# Designing a minibinder against an Rrf2 family regulator

The target is an Rrf2 family transcriptional regulator from Eubacteriales, possibly one domain of it.

Target sequence: MKISLKAQYAIEVMVYLAHLSNGNPIQSKVIASKIGTTENYLEQIFFKLRKADLITSVRGTKGGYLIKQPLEEITVREILMGVDEKMALVPCVGEGSTCNCKLGDICTTKKLWQKMNQSVTRHTQQVTVSQLRDAYLKMLQERYGEVEYYL

Starting binder: STEEVAEAIMMAFHLRRVARRLIDKSDLSEEEKERLRERAQYVATTSLILFMFPQDNPDILFDDN

The site spans the target's N-terminal region and the stretch from Leu112 to Met139, which the 65-residue binder meets with two helices. All structures and effects on binding here are computed, not measured.

Each variant modifies the working design, the best so far. Mutated residues are always the binder's.

## Leucine in place of Phe13, glutamate in place of Tyr42

Problem: In helix 1, Phe13 rests against target Gln8, Ile11 and Glu12, its backbone hydrogen-bonding to Gln8. Tyr42, in helix 2, has no steady partner. How does this variant fare?

Solution: It is predicted to be deleterious. Leu13 keeps the packing, and Glu42 finds no partner. Lost hydrogen bonds from binder residues 13, 16 and 17 may be responsible.

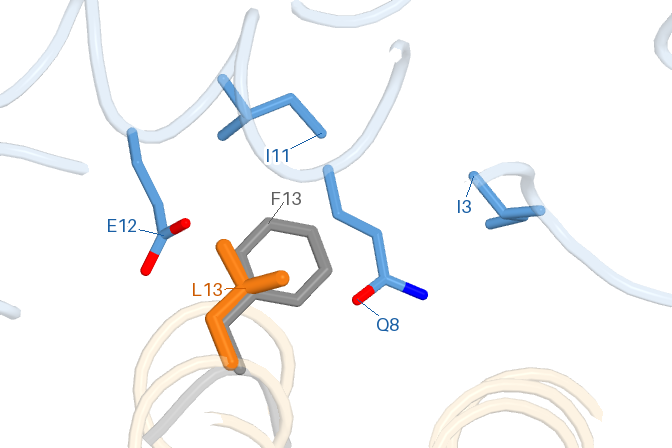
Leucine in place of Phe13 near target Gln8, Ile11 and Glu12, with old side chains gray, new ones orange and target residues blue. The close-ups each come from a single predicted structure, whose polar contacts are dashed; some don't hold up in repeat predictions, and the text doesn't count them.

## Methionine in place of Glu7, Phe13 and Leu48

Problem: Glu7 touches target Ala135 and forms a salt bridge with Lys138, Phe13 lies against Ile11, and Leu48 grazes Ile3. What do methionines do?

Solution: The calculation disfavors them. Met7 reaches target Met139 but loses the bridge, Met13 loses the backbone hydrogen bond, and Met48 still just grazes Ile3. No single cause is isolated.

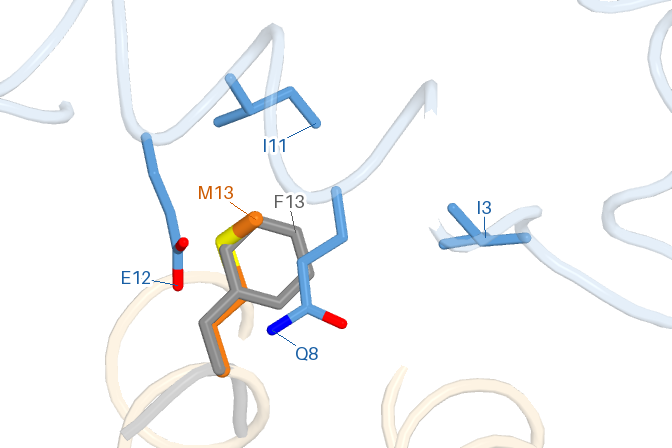
Methionine in place of Phe13 near target Gln8, Ile11 and Glu12.

## Isoleucine in place of Glu7

Problem: Does Glu7's bridge to target Lys138 matter?

Solution: The mutation is predicted to be neutral. Ile7 touches only target Ala135, suggesting that the bridge adds little.

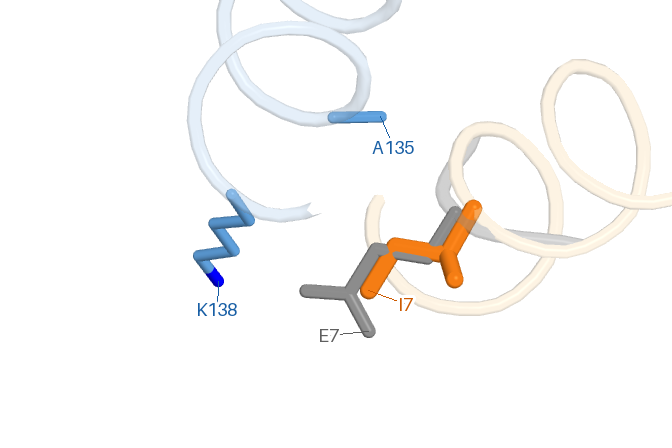
Isoleucine in place of Glu7 near target Ala135 and Lys138.

## Serine in place of Thr45, methionine in place of Leu48

Problem: Thr45 contacts the target's first three residues and hydrogen-bonds to Ile3's backbone, while Leu48 skims Ile3. What follows?

Solution: A predicted gain makes this the working design. The binder shifts: Ser45 keeps the hydrogen bond, Met48 settles against target Ile3, and Arg16 bridges to target Glu12. A smaller side chain beside a flexible one may fit more snugly.

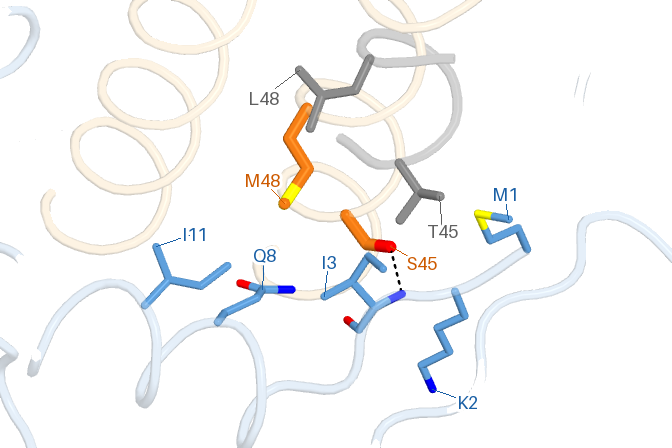
Serine in place of Thr45 and methionine in place of Leu48 near target Ile3.

## Glutamate in place of Arg17, methionine in place of Ile49, glutamine in place of Asn65

Problem: Arg17 hydrogen-bonds to target Tyr16 and touches Ile35, Ile49 contacts target Met1 and Ile3, and the terminal Asn65 has no steady partner. What happens?

Solution: The predicted loss is large, with no reliable binding arrangement. Glu17 might repel target Glu12, though the other mutations could contribute.

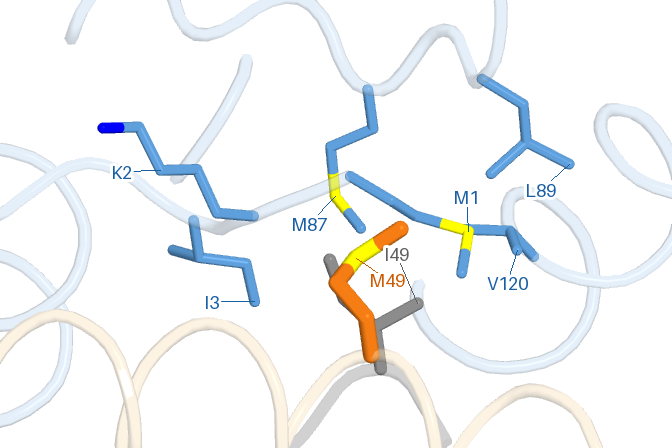
Methionine in place of Ile49 near target Met1, Ile3 and Val120.

## Serine in place of Thr2

Problem: Thr2 touches target Gln126 and hydrogen-bonds to Gln131. Does its methyl group matter?

Solution: The calculation is indifferent. Ser2 retains the hydroxyl and both contacts.

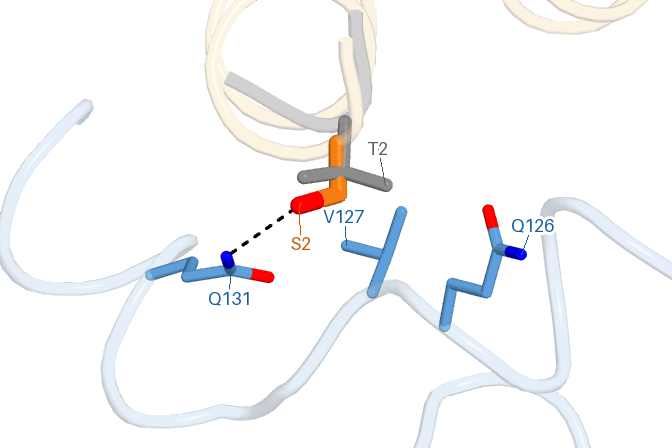
Serine in place of Thr2 near target Gln126 and Gln131.

## Arginine in place of Gln41, leucine in place of Ala44 and Pro54

Problem: Gln41 touches target Leu5 and bonds through its backbone to Gln8. Ala44 brushes Gln8, and Pro54 meets target Ser119. What is the effect?

Solution: The variant is predicted to be neutral. Arg41 keeps only Leu5, and neither leucine holds a contact. New packing by binder Met48 and Ile49 may compensate.

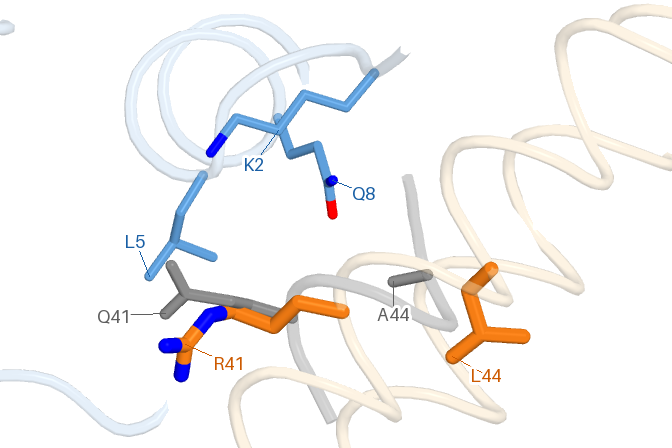
Arginine in place of Gln41 and leucine in place of Ala44 near target Leu5 and Gln8.

## Phenylalanine in place of Arg17, aspartate in place of Met48

Problem: Arg17 engages target Tyr16 and Ile35, and Met48 covers Ile3. How does this pair fare?

Solution: It is strongly disfavored, and the model cannot place the binder confidently. Phe17 lacks arginine's hydrogen-bonding groups, and Asp48 would put charge against a hydrophobic residue. Either could be costly.

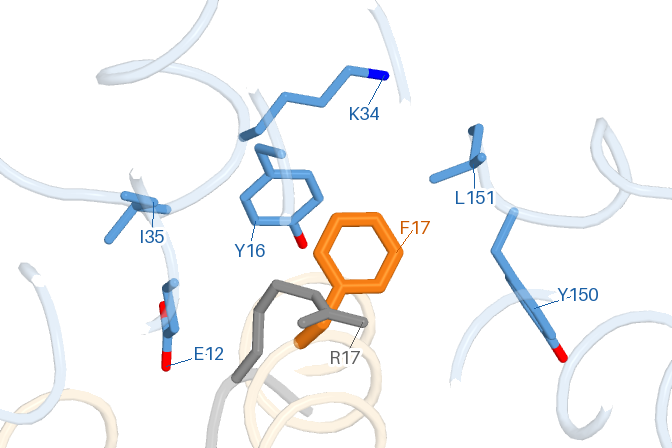
Phenylalanine in place of Arg17 near target Glu12, Tyr16 and Ile35.

## Glutamine in place of Arg16, leucine in place of Pro54, glycine in place of Asp63

Problem: Arg16 touches target Leu5 and Tyr9, hydrogen-bonds to Gln8 and bridges to Glu12. Pro54 meets target Ser119, and the loop residue Asp63 pairs with Lys115. What results?

Solution: Predicted binding holds steady. Gln16 keeps only the Gln8 bond, while Leu54 and Gly63 lose contact. New hydrogen bonds from binder Arg17 and Gln41 may offset this.

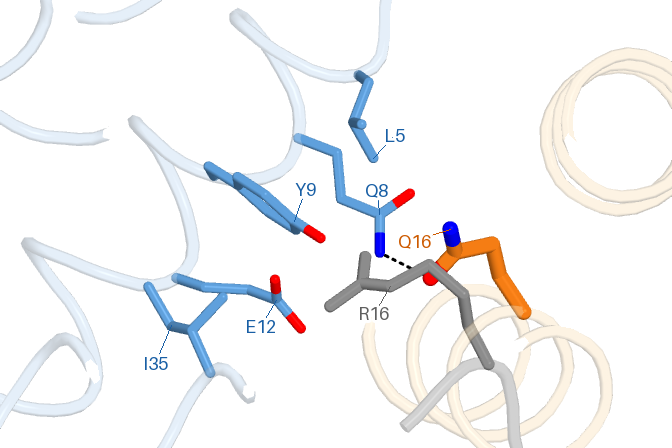
Glutamine in place of Arg16 near target Gln8 and Glu12.

## Tyrosine in place of Glu3, leucine in place of Phe13, glutamate in place of Tyr42

Problem: Glu3 and Tyr42 lack steady partners, while Phe13 contacts target Gln8, Ile11 and Glu12. What do you expect?

Solution: The variant is predicted to be beneficial and becomes the working design. Tyr3 lies against target Asp134 and Ala135, Leu13 preserves the packing, and Glu42 pairs with target Lys2. The last two mutations were disfavored earlier, so Tyr3 or the shifted binder may make the difference.

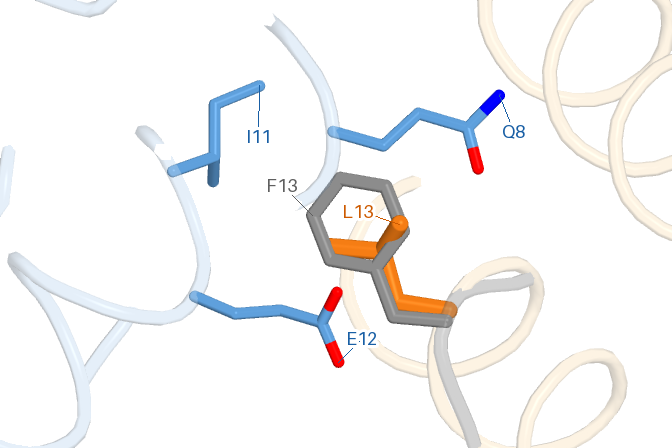
Leucine in place of Phe13 near target Gln8, Ile11 and Glu12.

## Asparagine in place of Arg20, arginine in place of Ser45

Problem: Arg20 grazes target Tyr9, and Ser45 hydrogen-bonds to Ile3's backbone. What changes?

Solution: The result is a predicted loss. Asn20 loses contact. Arg45 touches target Lys2 and Ile3 without the hydrogen bond, and binder Glu42's bridge disappears. Bulk and positive charge probably suit Lys2's surroundings poorly.

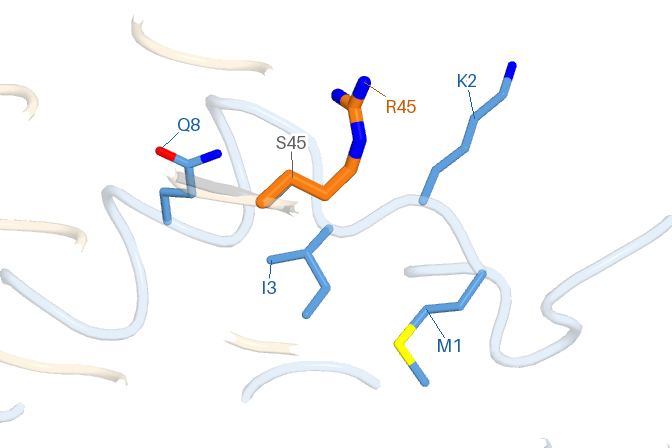
Arginine in place of Ser45 near target Lys2 and Ile3.

## Serine in place of Thr2, with Tyr3 alongside

Problem: Thr2 still engages target Gln126 and Gln131. How does serine fare now?

Solution: It is again predicted to be neutral and keeps both contacts, so the methyl seems dispensable.

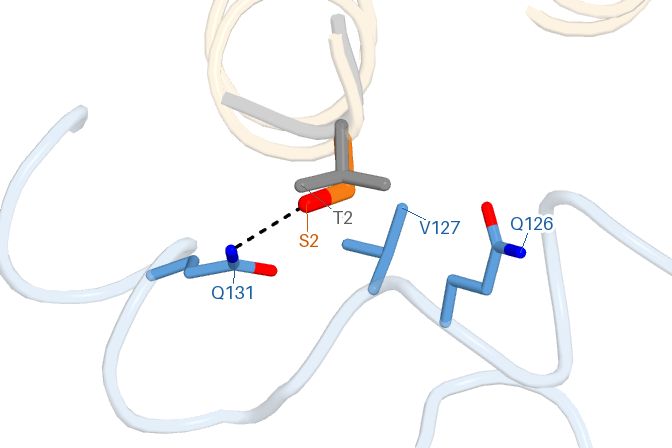
Serine in place of Thr2 near target Gln126 and Gln131.

## Leucine in place of Pro54

Problem: Pro54, in helix 2, touches target Ser119. What does this mutation do alone?

Solution: The calculation favors it, and it joins the working design. Leu54 has no steady contact, but binder Ile49 gains target Val120 and Phe53 gains Leu112. Removing proline may let the helix seat better, a benefit perhaps masked by other mutations or the earlier background.

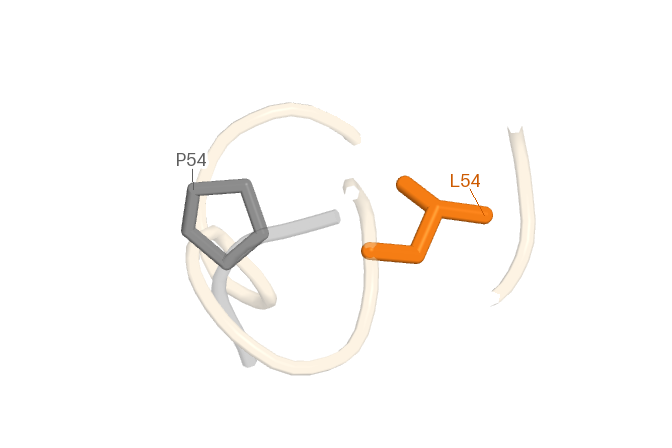
Leucine in place of Pro54, with the old binder overlaid on the new pose and no target residue close enough to draw.

## Leucine in place of Arg16, tyrosine in place of Phe53

Problem: Arg16 engages target Leu5, Gln8, Tyr9 and Glu12. Phe53 nestles against Leu112, Lys115 and Met116. What is the outcome?

Solution: The pair is predicted to be deleterious. Tyr53 keeps its contacts, but Leu16 merely brushes Gln8. Losing the hydrogen bond that glutamine preserved may matter, as may tyrosine's hydroxyl in a largely hydrophobic patch.

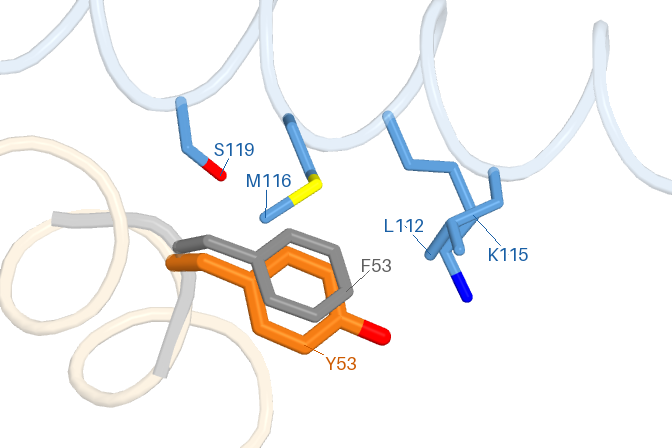
Tyrosine in place of Phe53 near target Leu112, Lys115 and Met116.

## Aspartate in place of His14, glutamine in place of Lys25

Problem: His14 touches target Met139, while Lys25 has no steady partner. Does the prediction move?

Solution: It stays about level. Asp14 keeps Met139 and bridges to target Arg143, and Gln25 remains unengaged. Binder Arg17 loses its bonds to target Glu12 and Tyr16, possibly cancelling any benefit.

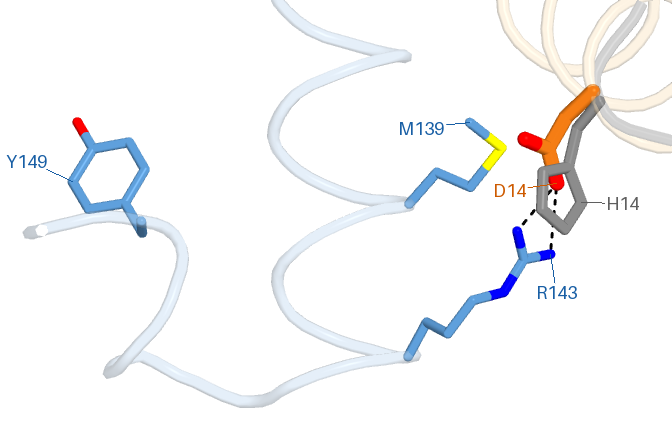
Aspartate in place of His14 near target Met139 and Arg143.

## Tyrosine in place of Leu13, aspartate in place of Val18

Problem: Leu13 contacts target Gln8, Ile11 and Glu12, and Val18 skims Leu151. What do these replacements bring?

Solution: They bring a large predicted loss. Tyr13 keeps the same neighbors, Asp18 hydrogen-bonds to target Tyr144, and binder Arg17 loses its Glu12 bridge. The contacts alone do not explain the size; burying polar groups might.

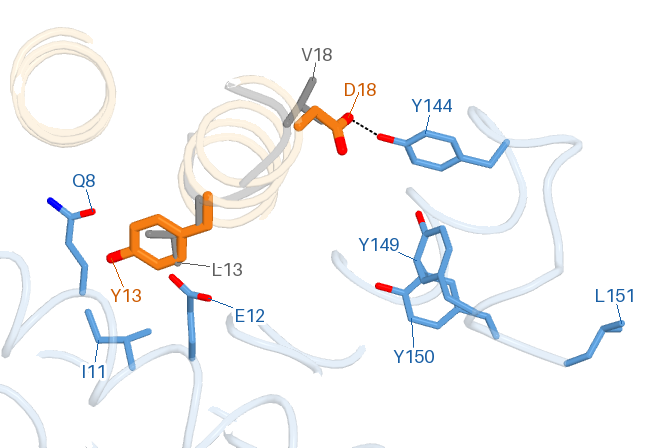
Tyrosine in place of Leu13 and aspartate in place of Val18 near target Ile11 and Tyr144.

## Glutamate in place of Arg21, glycine in place of Ser45

Problem: Arg21 has no steady partner, while Ser45 touches and hydrogen-bonds to target Ile3. What happens?

Solution: The effect is predicted to be neutral. Glu21 stays unengaged, and Gly45 only grazes target Ile3 and Gln8. Small size may matter more here than the hydrogen bond.

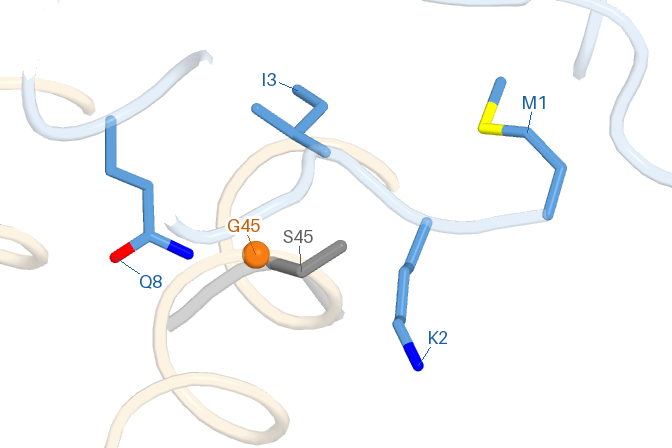
Glycine in place of Ser45 near target Ile3 and Gln8.

## Glutamate in place of Met11

Problem: Met11 leans on target Met139. How does a charge fare here?

Solution: The calculation shows no clear preference. Glu11 trades that packing for a bridge to target Arg143, apparently an even exchange.

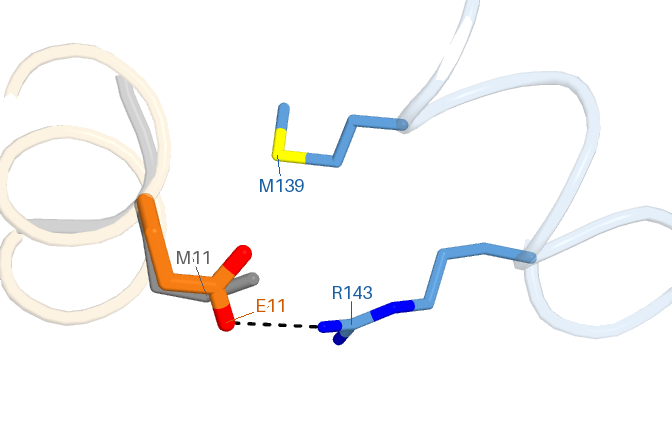
Glutamate in place of Met11 near target Met139 and Arg143.

## Valine in place of Ile49

Problem: Ile49 contacts target Lys2, Ile3 and Val120. What does shortening it do?

Solution: Predicted binding is essentially unchanged. Val49 touches target Ile3, Leu89 and Val120, so either branched hydrophobic residue seems to fit.

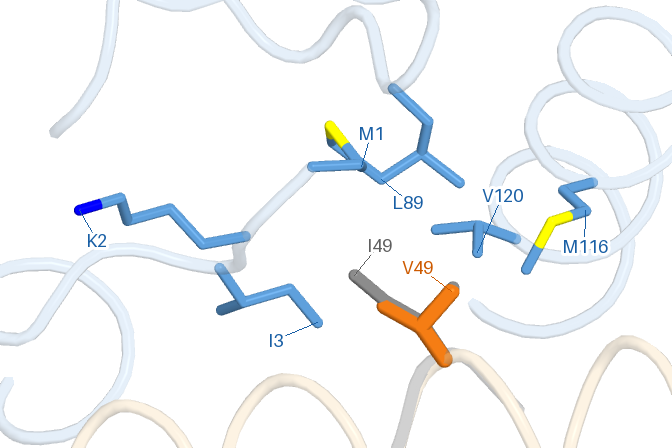
Valine in place of Ile49 near target Ile3, Leu89 and Val120.

## What this target wants

The best design carries Tyr3, Leu13, Glu42, Ser45, Met48 and Leu54. The calculation strongly favors it over the start and models its interface confidently.

Final binder: STYEVAEAIMMALHLRRVARRLIDKSDLSEEEKERLRERAQEVASTSMILFMFLQDNPDILFDDN

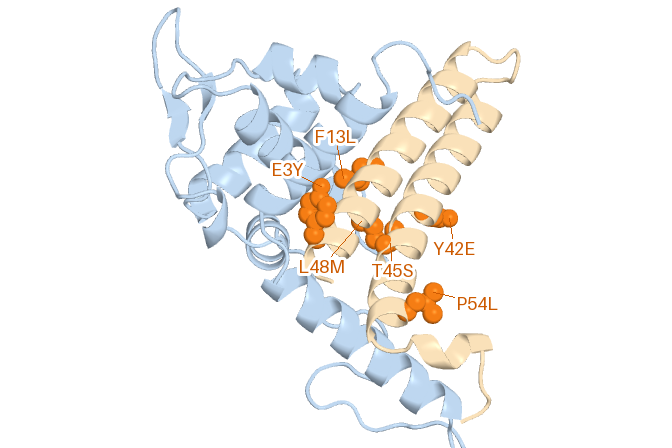
The final complex, with the target pale blue, the binder pale orange and mutated side chains as orange spheres.

On helix 1, the predictions favor hydrophobic packing: binder Val5, Ala6, Ile9 and Met10 cover the patch around target Val127 and Leu132, with Tyr3 against Ala135 and Leu13 against Ile11. Binder Arg16 and Arg17 supply positive charge and hydrogen bonds around target Gln8, Glu12 and Tyr16.

On helix 2, they favor a small residue at 45 and hydrophobic ones at 48 and 49 beside target Ile3, and leucine over proline at 54. Binder Met52 and Phe53 cover target Val120, Leu112 and Met116, while Asp56 bonds to Ser119, Arg122 and His123.

Binder positions 2, 7, 11 and 14 tolerate the changes tried, and salt bridges to target Arg143 bring no net predicted gain. The features to avoid, though tested only in combinations, are glutamate or phenylalanine at 17, leucine at 16, arginine at 45, aspartate at 18 or 48, and tyrosine at 13 or 53.